Mutations in a minibinder against a Flammeovirga STAS/SEC14 domain-containing protein

The target is a STAS/SEC14 domain-containing protein from Flammeovirga, possibly a single domain of it.

Target sequence: MNKIYTCNAAVIDVTDFPIVTMTCLSENPTHQDIIEFKALKEKVFDKFDTPFVVIDDSSNIKWISSSARAEYGRLLNEHDKRYQNLLRAYFIVAPNKLMKVILNTMNKIFKREIRQYVYDDIDMARSFAELDSEVIKSISNVS

Starting binder sequence: NLEELIKERDQIFKDFEDFMKEEMKAFDKIEERYEKDDDDEDDEKEFQKAVDKAGKKFKDNIKKFQKKFKKAVKKLIKKLKKYNKEKKEDN

Predicted structure:
Amino acid sequence: MNKIYTCNAAVIDVTDFPIVTMTCLSENPTHQDIIEFKALKEKVFDKFDTPFVVIDDSSNIKWISSSARAEYGRLLNEHDKRYQNLLRAYFIVAPNKLMKVILNTMNKIFKREIRQYVYDDIDMARSFAELDSEVIKSISNVS
Amino acid sequence: NLEELIKERDQIFKDFEDFMKEEMKAFDKIEERYEKDDDDEDDEKEFQKAVDKAGKKFKDNIKKFQKKFKKAVKKLIKKLKKYNKEKKEDN
Repeated sequence: MNKIYTCNAAVIDVTDFPIVTMTCLSENPTHQDIIEFKALKEKVFDKFDTPFVVIDDSSNIKWISSSARAEYGRLLNEHDKRYQNLLRAYFIVAPNKLMKVILNTMNKIFKREIRQYVYDDIDMARSFAELDSEVIKSISNVS
Repeated sequence: NLEELIKERDQIFKDFEDFMKEEMKAFDKIEERYEKDDDDEDDEKEFQKAVDKAGKKFKDNIKKFQKKFKKAVKKLIKKLKKYNKEKKEDN
């Protein structure tokens, strides 16, 4: 079974499901990179049929063009609606403030249907994701 | 019990979200200034300077609060793992 999925600018790792980790490999993802990432994310996420959480590691990003930011916003708006029944939250790693500014802008444009939390480092994001993965397990044990 | 543990998780997440909202307010004006100037290298440098300046006032508080949250999260993870182990053994 394949546990790691790759496109040009991104990796999606499902090894530790229900914790899914997405990593941007590019310092400056292009509009086309966002389109390819969208397709990869859908290929991977559409297969899930139980609750999960996502670590979204954007720590490599130094800059994103206006057109790539716009495409990313459309992706998030569409994917919030698509995955809101199973995707409990995004735990976003943004050590530089650029990604925080981008996410704050998107929160003004449309209502986020999936909760997001932003962290300076991956250890914080992983700790919160691990906590919520134990909650998923606890809920399953009650049922 | 599980309901109390979930309420504890919700409180930790809410407190963290409230803490980060104050930093996000500092970025509101920066977004308006720089969204239009996509391809200018000087604008990128000015954008980064503005972001760094806005984040500076939260630096010491951020480190202190992050350490507090990490500790609270790890303690709750242990409680949930204990609960999950005990429920599995009961079943």

All structures and effects on binding described here are computed predictions, not measurements.

In the first candidate, Lys74→Arg is predicted not to alter binding. Lys74, in the binder's third helix, has no stable contact with the target, and arginine keeps the positive charge while only grazing target Ser127. The starting binder remains the best design so far.

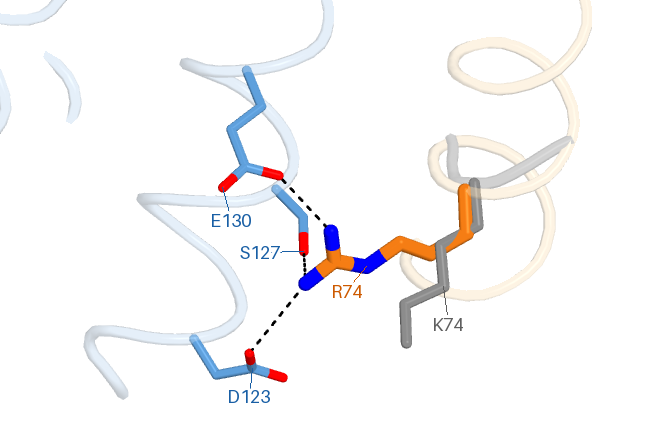
Lys74→Arg near target Asp123, Ser127 and Glu130, with the old side chain gray, the new one orange and target residues blue. In every panel, a dashed line is a polar contact in that particular model; only those that persist from model to model count as bonds in the text.

Bearing the Phe13→Val substitution, the binder is predicted to bind the target less strongly. Phe13, in the first helix, rests against a hydrophobic patch formed by target Phe91, Tyr117, Phe128 and Leu131. Valine retains only a faint contact with Phe128, so it is probably too small to fill the site. Phe13 is kept.

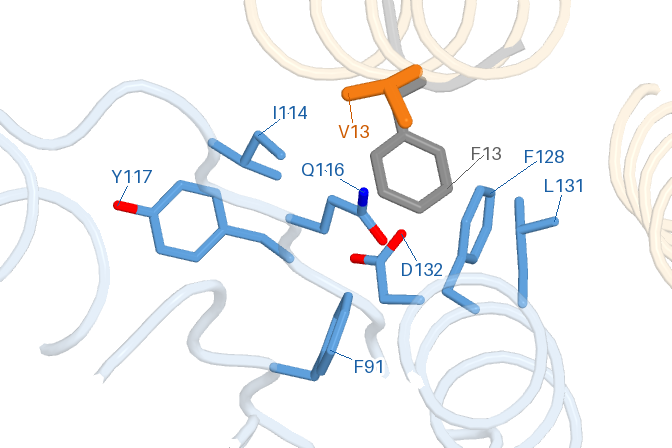
Phe13→Val with target residues including Phe91, Tyr117, Phe128 and Leu131.

If Phe27→Ala, Glu31→Phe and Phe69→Leu are made together, the binder is expected to bind worse. In the first helix, Phe27 lies against target Lys97, Lys100 and Val101, whereas alanine just reaches Val101. Phenylalanine at 31 still touches target Val101 and Thr105, but lacks the glutamate's hydrogen bonds to Asn104 and Thr105 and its salt bridge to Lys108. Leu69, in the third helix, preserves the contact with target Phe128. The first-helix losses are plausible causes, although no mutation is tested alone, and the set is dropped.

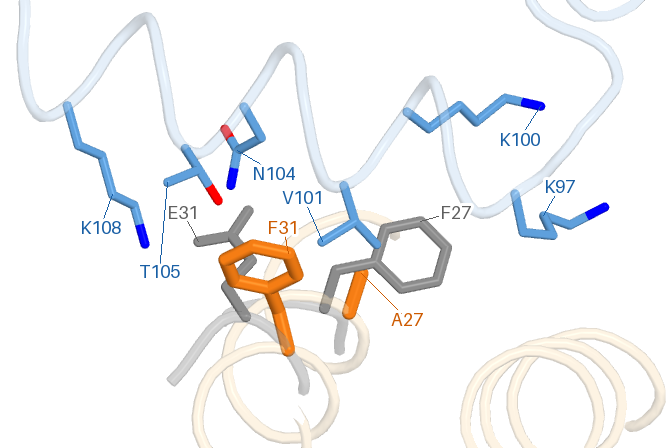
Glu31→Phe and Phe27→Ala with target Lys97, Lys100, Val101, Asn104, Thr105 and Lys108.

There is reason to expect that Asp42→Lys makes binding neither stronger nor weaker. Neither side chain at this second-helix position engages the target steadily, which probably explains why reversing the charge matters so little. The mutation is not retained.

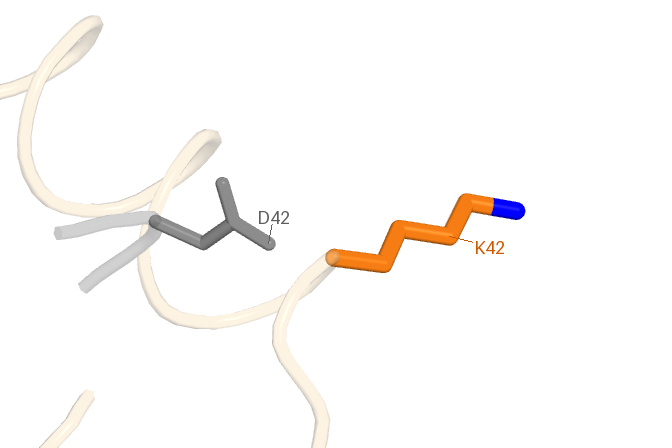
Asp42→Lys, with the old binder overlaid on the new pose and no target residue near enough to draw.

In the next candidate, Glu35→Gln, Leu80→Asn and Asn91→Arg together reduce predicted binding. Gln35, in a binder loop, settles against target Thr105, which the glutamate only brushed. In the third helix, Asn80 keeps the leucine's contact with target Glu134 and adds a hydrogen bond to Ser138. At the binder's C-terminus, Arg91 loses a marginal contact with target Asn141, and elsewhere binder Phe27 separates from target Lys100. These small gains and losses do not clearly explain the decline, and the set is discarded.

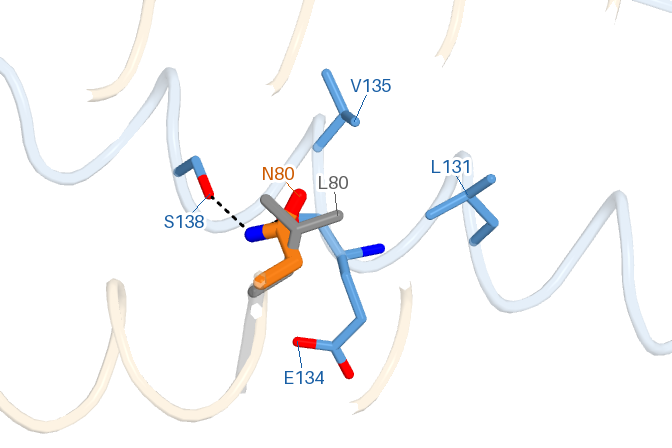
Leu80→Asn with target Leu131, Glu134, Val135 and Ser138.

Bearing Leu80→Pro, the binder is predicted to bind far less strongly. Leu80 sits against target Glu134, but with proline the complex cannot be modelled reliably. Proline lacks a backbone amide hydrogen and may distort the third helix where it runs along the target. Leu80 stays.

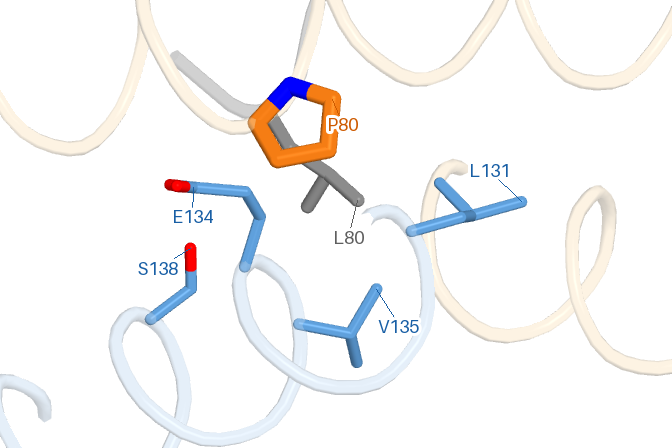
Leu80→Pro with target Leu131, Glu134, Val135 and Ser138.

If Phe13→Tyr is made, the binder is expected to bind worse. Tyrosine keeps contact with target Tyr117 and Phe128, reaches Arg115, and forms hydrogen bonds to Asp132 and the Phe128 backbone. However, it gives up the phenylalanine's contacts with Phe91 and Leu131. Taken with the valine result, this suggests that filling the hydrophobic patch matters more than adding polar bonds beside it. Phe13 is again kept.

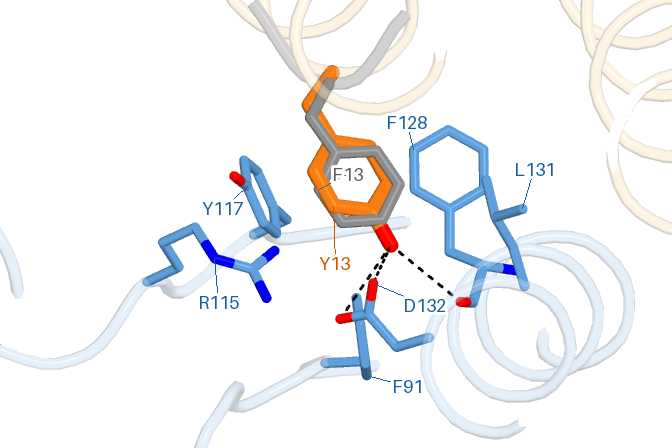
Phe13→Tyr with target Phe91, Arg115, Tyr117, Phe128, Leu131 and Asp132.

There is reason to expect that Met24→Lys, Gln66→Leu and Leu76→Phe together make binding much weaker. Met24, in the first helix, touches target Lys100 and Asn104. In the third helix, Gln66 forms a hydrogen bond to target Asp120 and touches Met124, while Leu76 meets Leu131. The candidate has no dependable modelled arrangement and is dropped. Charge repulsion near Lys100, a lost hydrogen bond or crowding at Leu131 could each contribute.

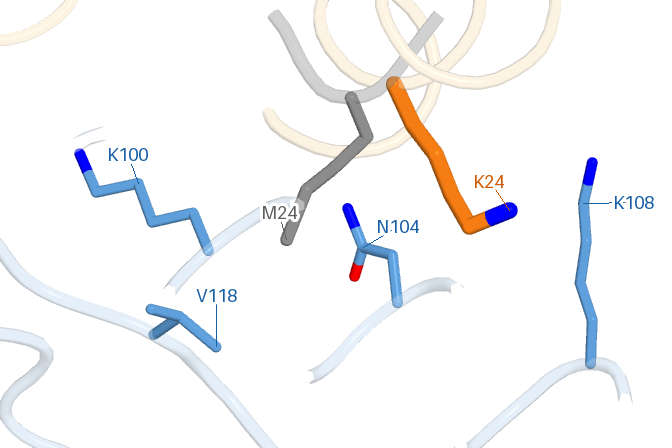
Met24→Lys with target Lys100, Asn104, Lys108 and Val118.

In this binder, Asp38→Asn leaves predicted binding about the same. Asp38, in the loop after the first helix, touches target Ser65 and Ser66 and forms a hydrogen bond to the Ser66 backbone. The uncharged asparagine holds none of these contacts, so they appear to contribute little. The mutation is not adopted.

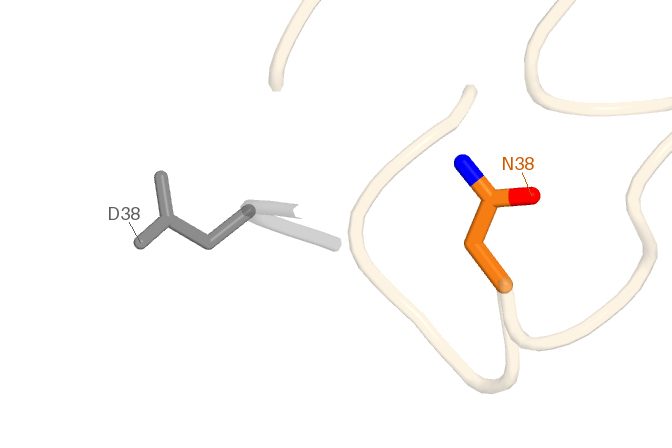
Asp38→Asn, with the old binder superimposed on the new pose and no target residue within drawing range.

Bearing the Glu31→Asp substitution, the binder is predicted to bind with essentially unchanged strength. The shorter acid loses the hydrogen bonds to target Asn104 and Thr105 and the contact with Val101, but still touches Thr105 and forms the salt bridge to Lys108. Those hydrogen bonds therefore seem dispensable, at least while the charge pair survives. Glu31 remains.

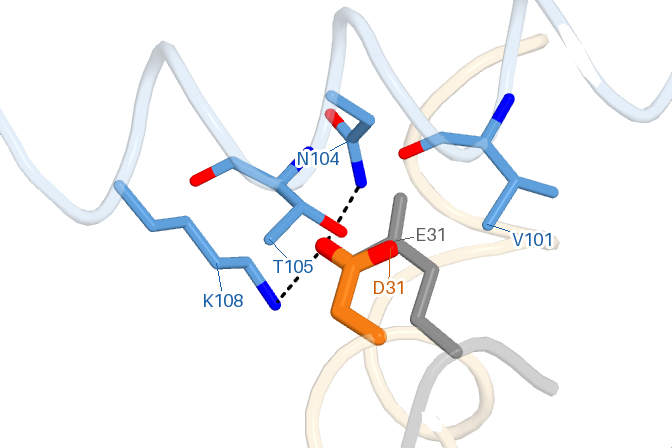
Glu31→Asp with target Val101, Asn104, Thr105 and Lys108.

If Arg9→Val, Glu23→Pro and Ile77→Val are combined, the binder is expected to bind about equally well. In the first helix, Val9 keeps the arginine's contacts with target Leu131 and Val135, while shedding both a salt bridge to Asp132 and an unfavorable approach to Arg88. Pro23 loses the glutamate's salt bridges to target Lys97 and Lys100. In the third helix, Val77 touches target Glu130 and Leu131 as isoleucine did. The preserved nonpolar contacts may be enough, or opposing effects may cancel. The set is not carried forward.

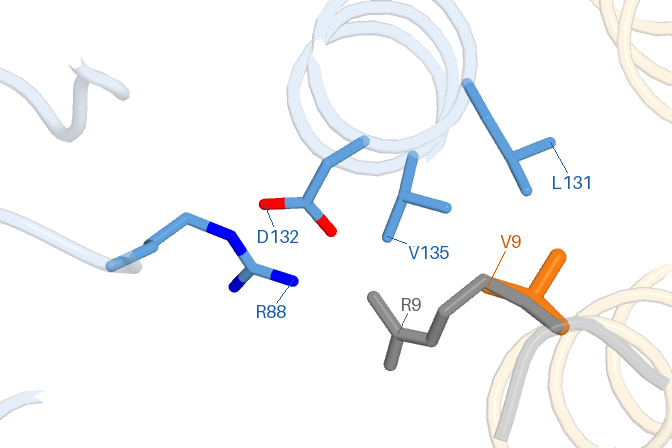
Arg9→Val with target Arg88, Leu131, Asp132 and Val135.

There is reason to expect that Asp28→Pro neither strengthens nor weakens binding. It removes a hydrogen bond to target Asn104 and a salt bridge to Lys108, while binder Met24 and Tyr34 gain contacts with target Val101 and Arg69, respectively. This part of the first helix appears to accommodate proline better than position 80 does. Asp28 is kept.

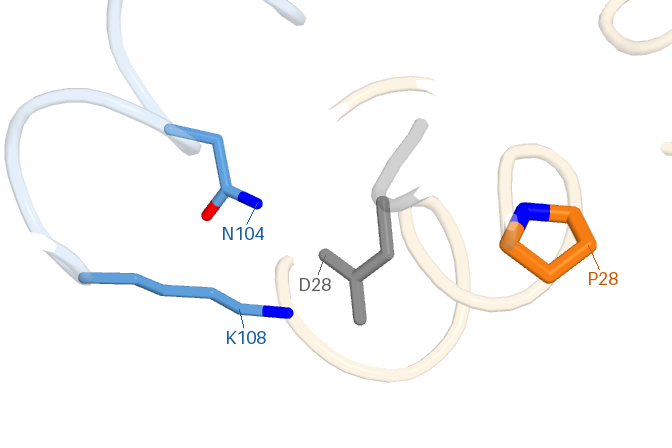
Asp28→Pro with target Asn104 and Lys108.

In another candidate, Arg9→Leu, Glu23→Tyr and Lys87→Ser together sharply reduce predicted binding. They remove the salt bridges from Arg9 to target Asp132 and from Glu23 to target Lys97 and Lys100, and replace a third-helix lysine that only skims target Asn141. The resulting complex is too uncertain to assign new contacts. The candidate with Val9 and Pro23 lost the same salt bridges without a net penalty, so their loss alone is an unlikely explanation. The set is discarded, and the starting binder is still the best design so far.

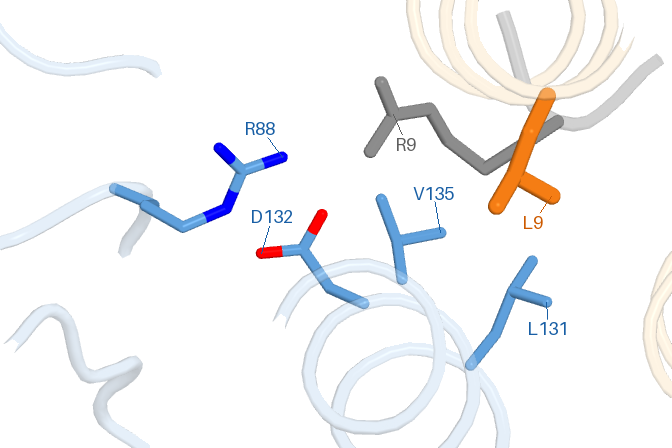
Arg9→Leu with target Arg88, Leu131, Asp132 and Val135.

Bearing the Asn84→Gln substitution, the binder is predicted to bind more strongly. Near the end of the third helix, glutamine keeps hydrogen bonds to target Glu134 and Ser138, but loses those to Asn141 and the Ser138 backbone, along with the Lys137 contact. Elsewhere, binder Leu2, Phe58 and Ile62 gain contacts with target Ile139, Asn96 and Asp120, respectively. The local contacts do not explain the gain, though the longer amide may let the helices sit more favorably. This candidate becomes the best design so far.

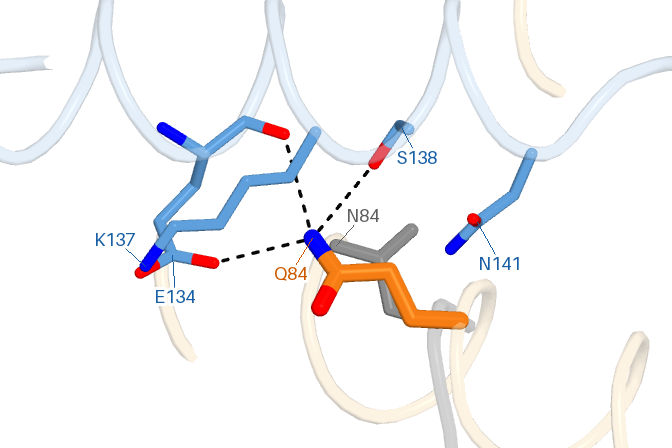
Asn84→Gln with target Glu134, Lys137, Ser138 and Asn141.

If Phe16→Tyr, Phe69→Asn and Val73→Ala are added to that design, the binder is expected to bind better. Phe16, in the first helix, touches target Tyr119, Met124 and Phe128 in the Gln84 design. Tyrosine instead lies against Tyr117 and Tyr119 and forms a hydrogen bond to the Val118 backbone. In the third helix, the smaller Asn69 and Ala73 both retain target Phe128, although Ala73 loses Ser127 and Leu131. The binder shifts on the target, and its Glu17 gains a salt bridge to target Arg115 and a hydrogen bond to Tyr117. Reduced bulk may allow this repositioning while the hydroxyl secures it, but the individual effects are unresolved. All three mutations are carried forward.

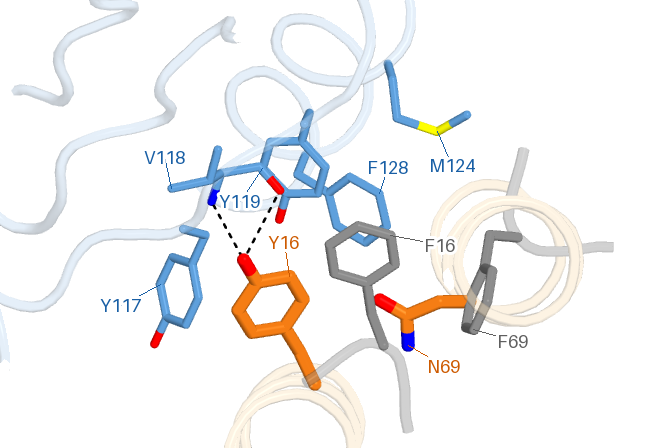
Phe16→Tyr and Phe69→Asn with target Tyr117, Val118, Tyr119, Met124 and Phe128.

There is reason to expect that adding Glu44→Gln, Asp52→Arg and Lys74→Asp to the best design so far makes binding stronger. In the second helix, Gln44 touches target Trp63 as the glutamate did, and Arg52 preserves a hydrogen bond from the binder backbone to target Lys97. Asp74 lightly contacts target Ser127, where the lysine had no stable partner. Elsewhere, binder Ile6, Phe13 and Gln48 gain contacts with target Val135, Asp132 and Trp63, respectively, while the Glu17 salt bridge disappears. The mutated residues change their contacts so little that the benefit may be indirect, and none can be singled out. All three are retained.

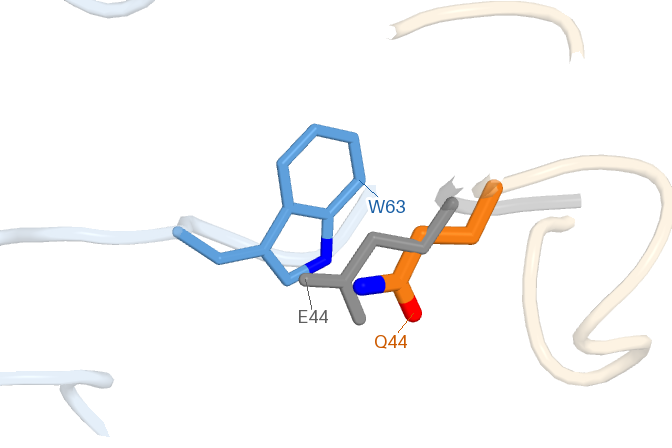
Glu44→Gln with target Trp63.

The best design overall carries Phe16→Tyr, Glu44→Gln, Asp52→Arg, Phe69→Asn, Val73→Ala, Lys74→Asp and Asn84→Gln. Its interface is modelled with confidence, and it is predicted to bind far better than the starting binder.

Final binder sequence: NLEELIKERDQIFKDYEDFMKEEMKAFDKIEERYEKDDDDEDDQKEFQKAVRKAGKKFKDNIKKFQKKNKKAADKLIKKLKKYQKEKKEDN

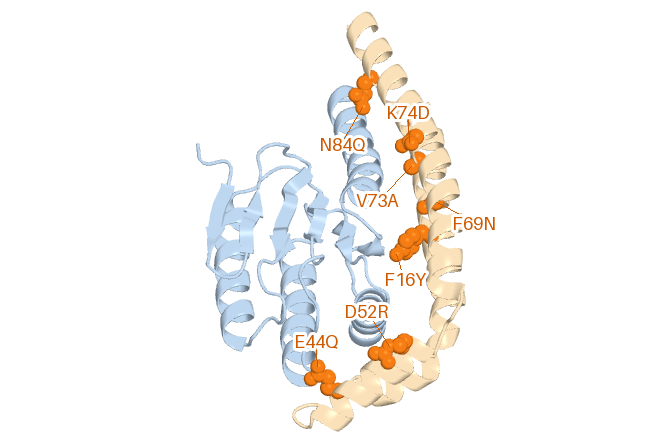
The final complex, with the target pale blue, the binder pale orange and side chains that differ from the start as orange spheres.

Against this target, the predictions favor a large, nonpolar ring at binder position 13 to fill the patch formed by target Phe91, Tyr117, Phe128 and Leu131. Binder Ile12, Leu76 and Ile77 extend the nonpolar cover over target Leu131. As a group, tyrosine at binder position 16, bonded to the target Val118 backbone, and smaller residues at 69 and 73, beside target Phe128, are favored. Glutamine is preferred to asparagine at binder position 84, facing target Glu134 and Ser138, and binder Gln44, Arg52 and Asp74 are supported only in combination.

At the other end of the modelled interface, binder Met24, Phe27, Tyr34, Phe47 and Val51 supply hydrophobic surface to the target helix running from Lys97 to Ile109, with Phe47 also meeting target Trp63. Their individual importance is untested. Either acid suits binder position 31 opposite target Lys108, and the polar contacts of binder Asp28 and Asp38 appear expendable in the starting design. The predictions argue against valine or tyrosine at binder position 13, proline at 80, and the combination that trims Phe27 while removing the acid at 31. They also caution against giving up hydrophobic contact to gain hydrogen bonds.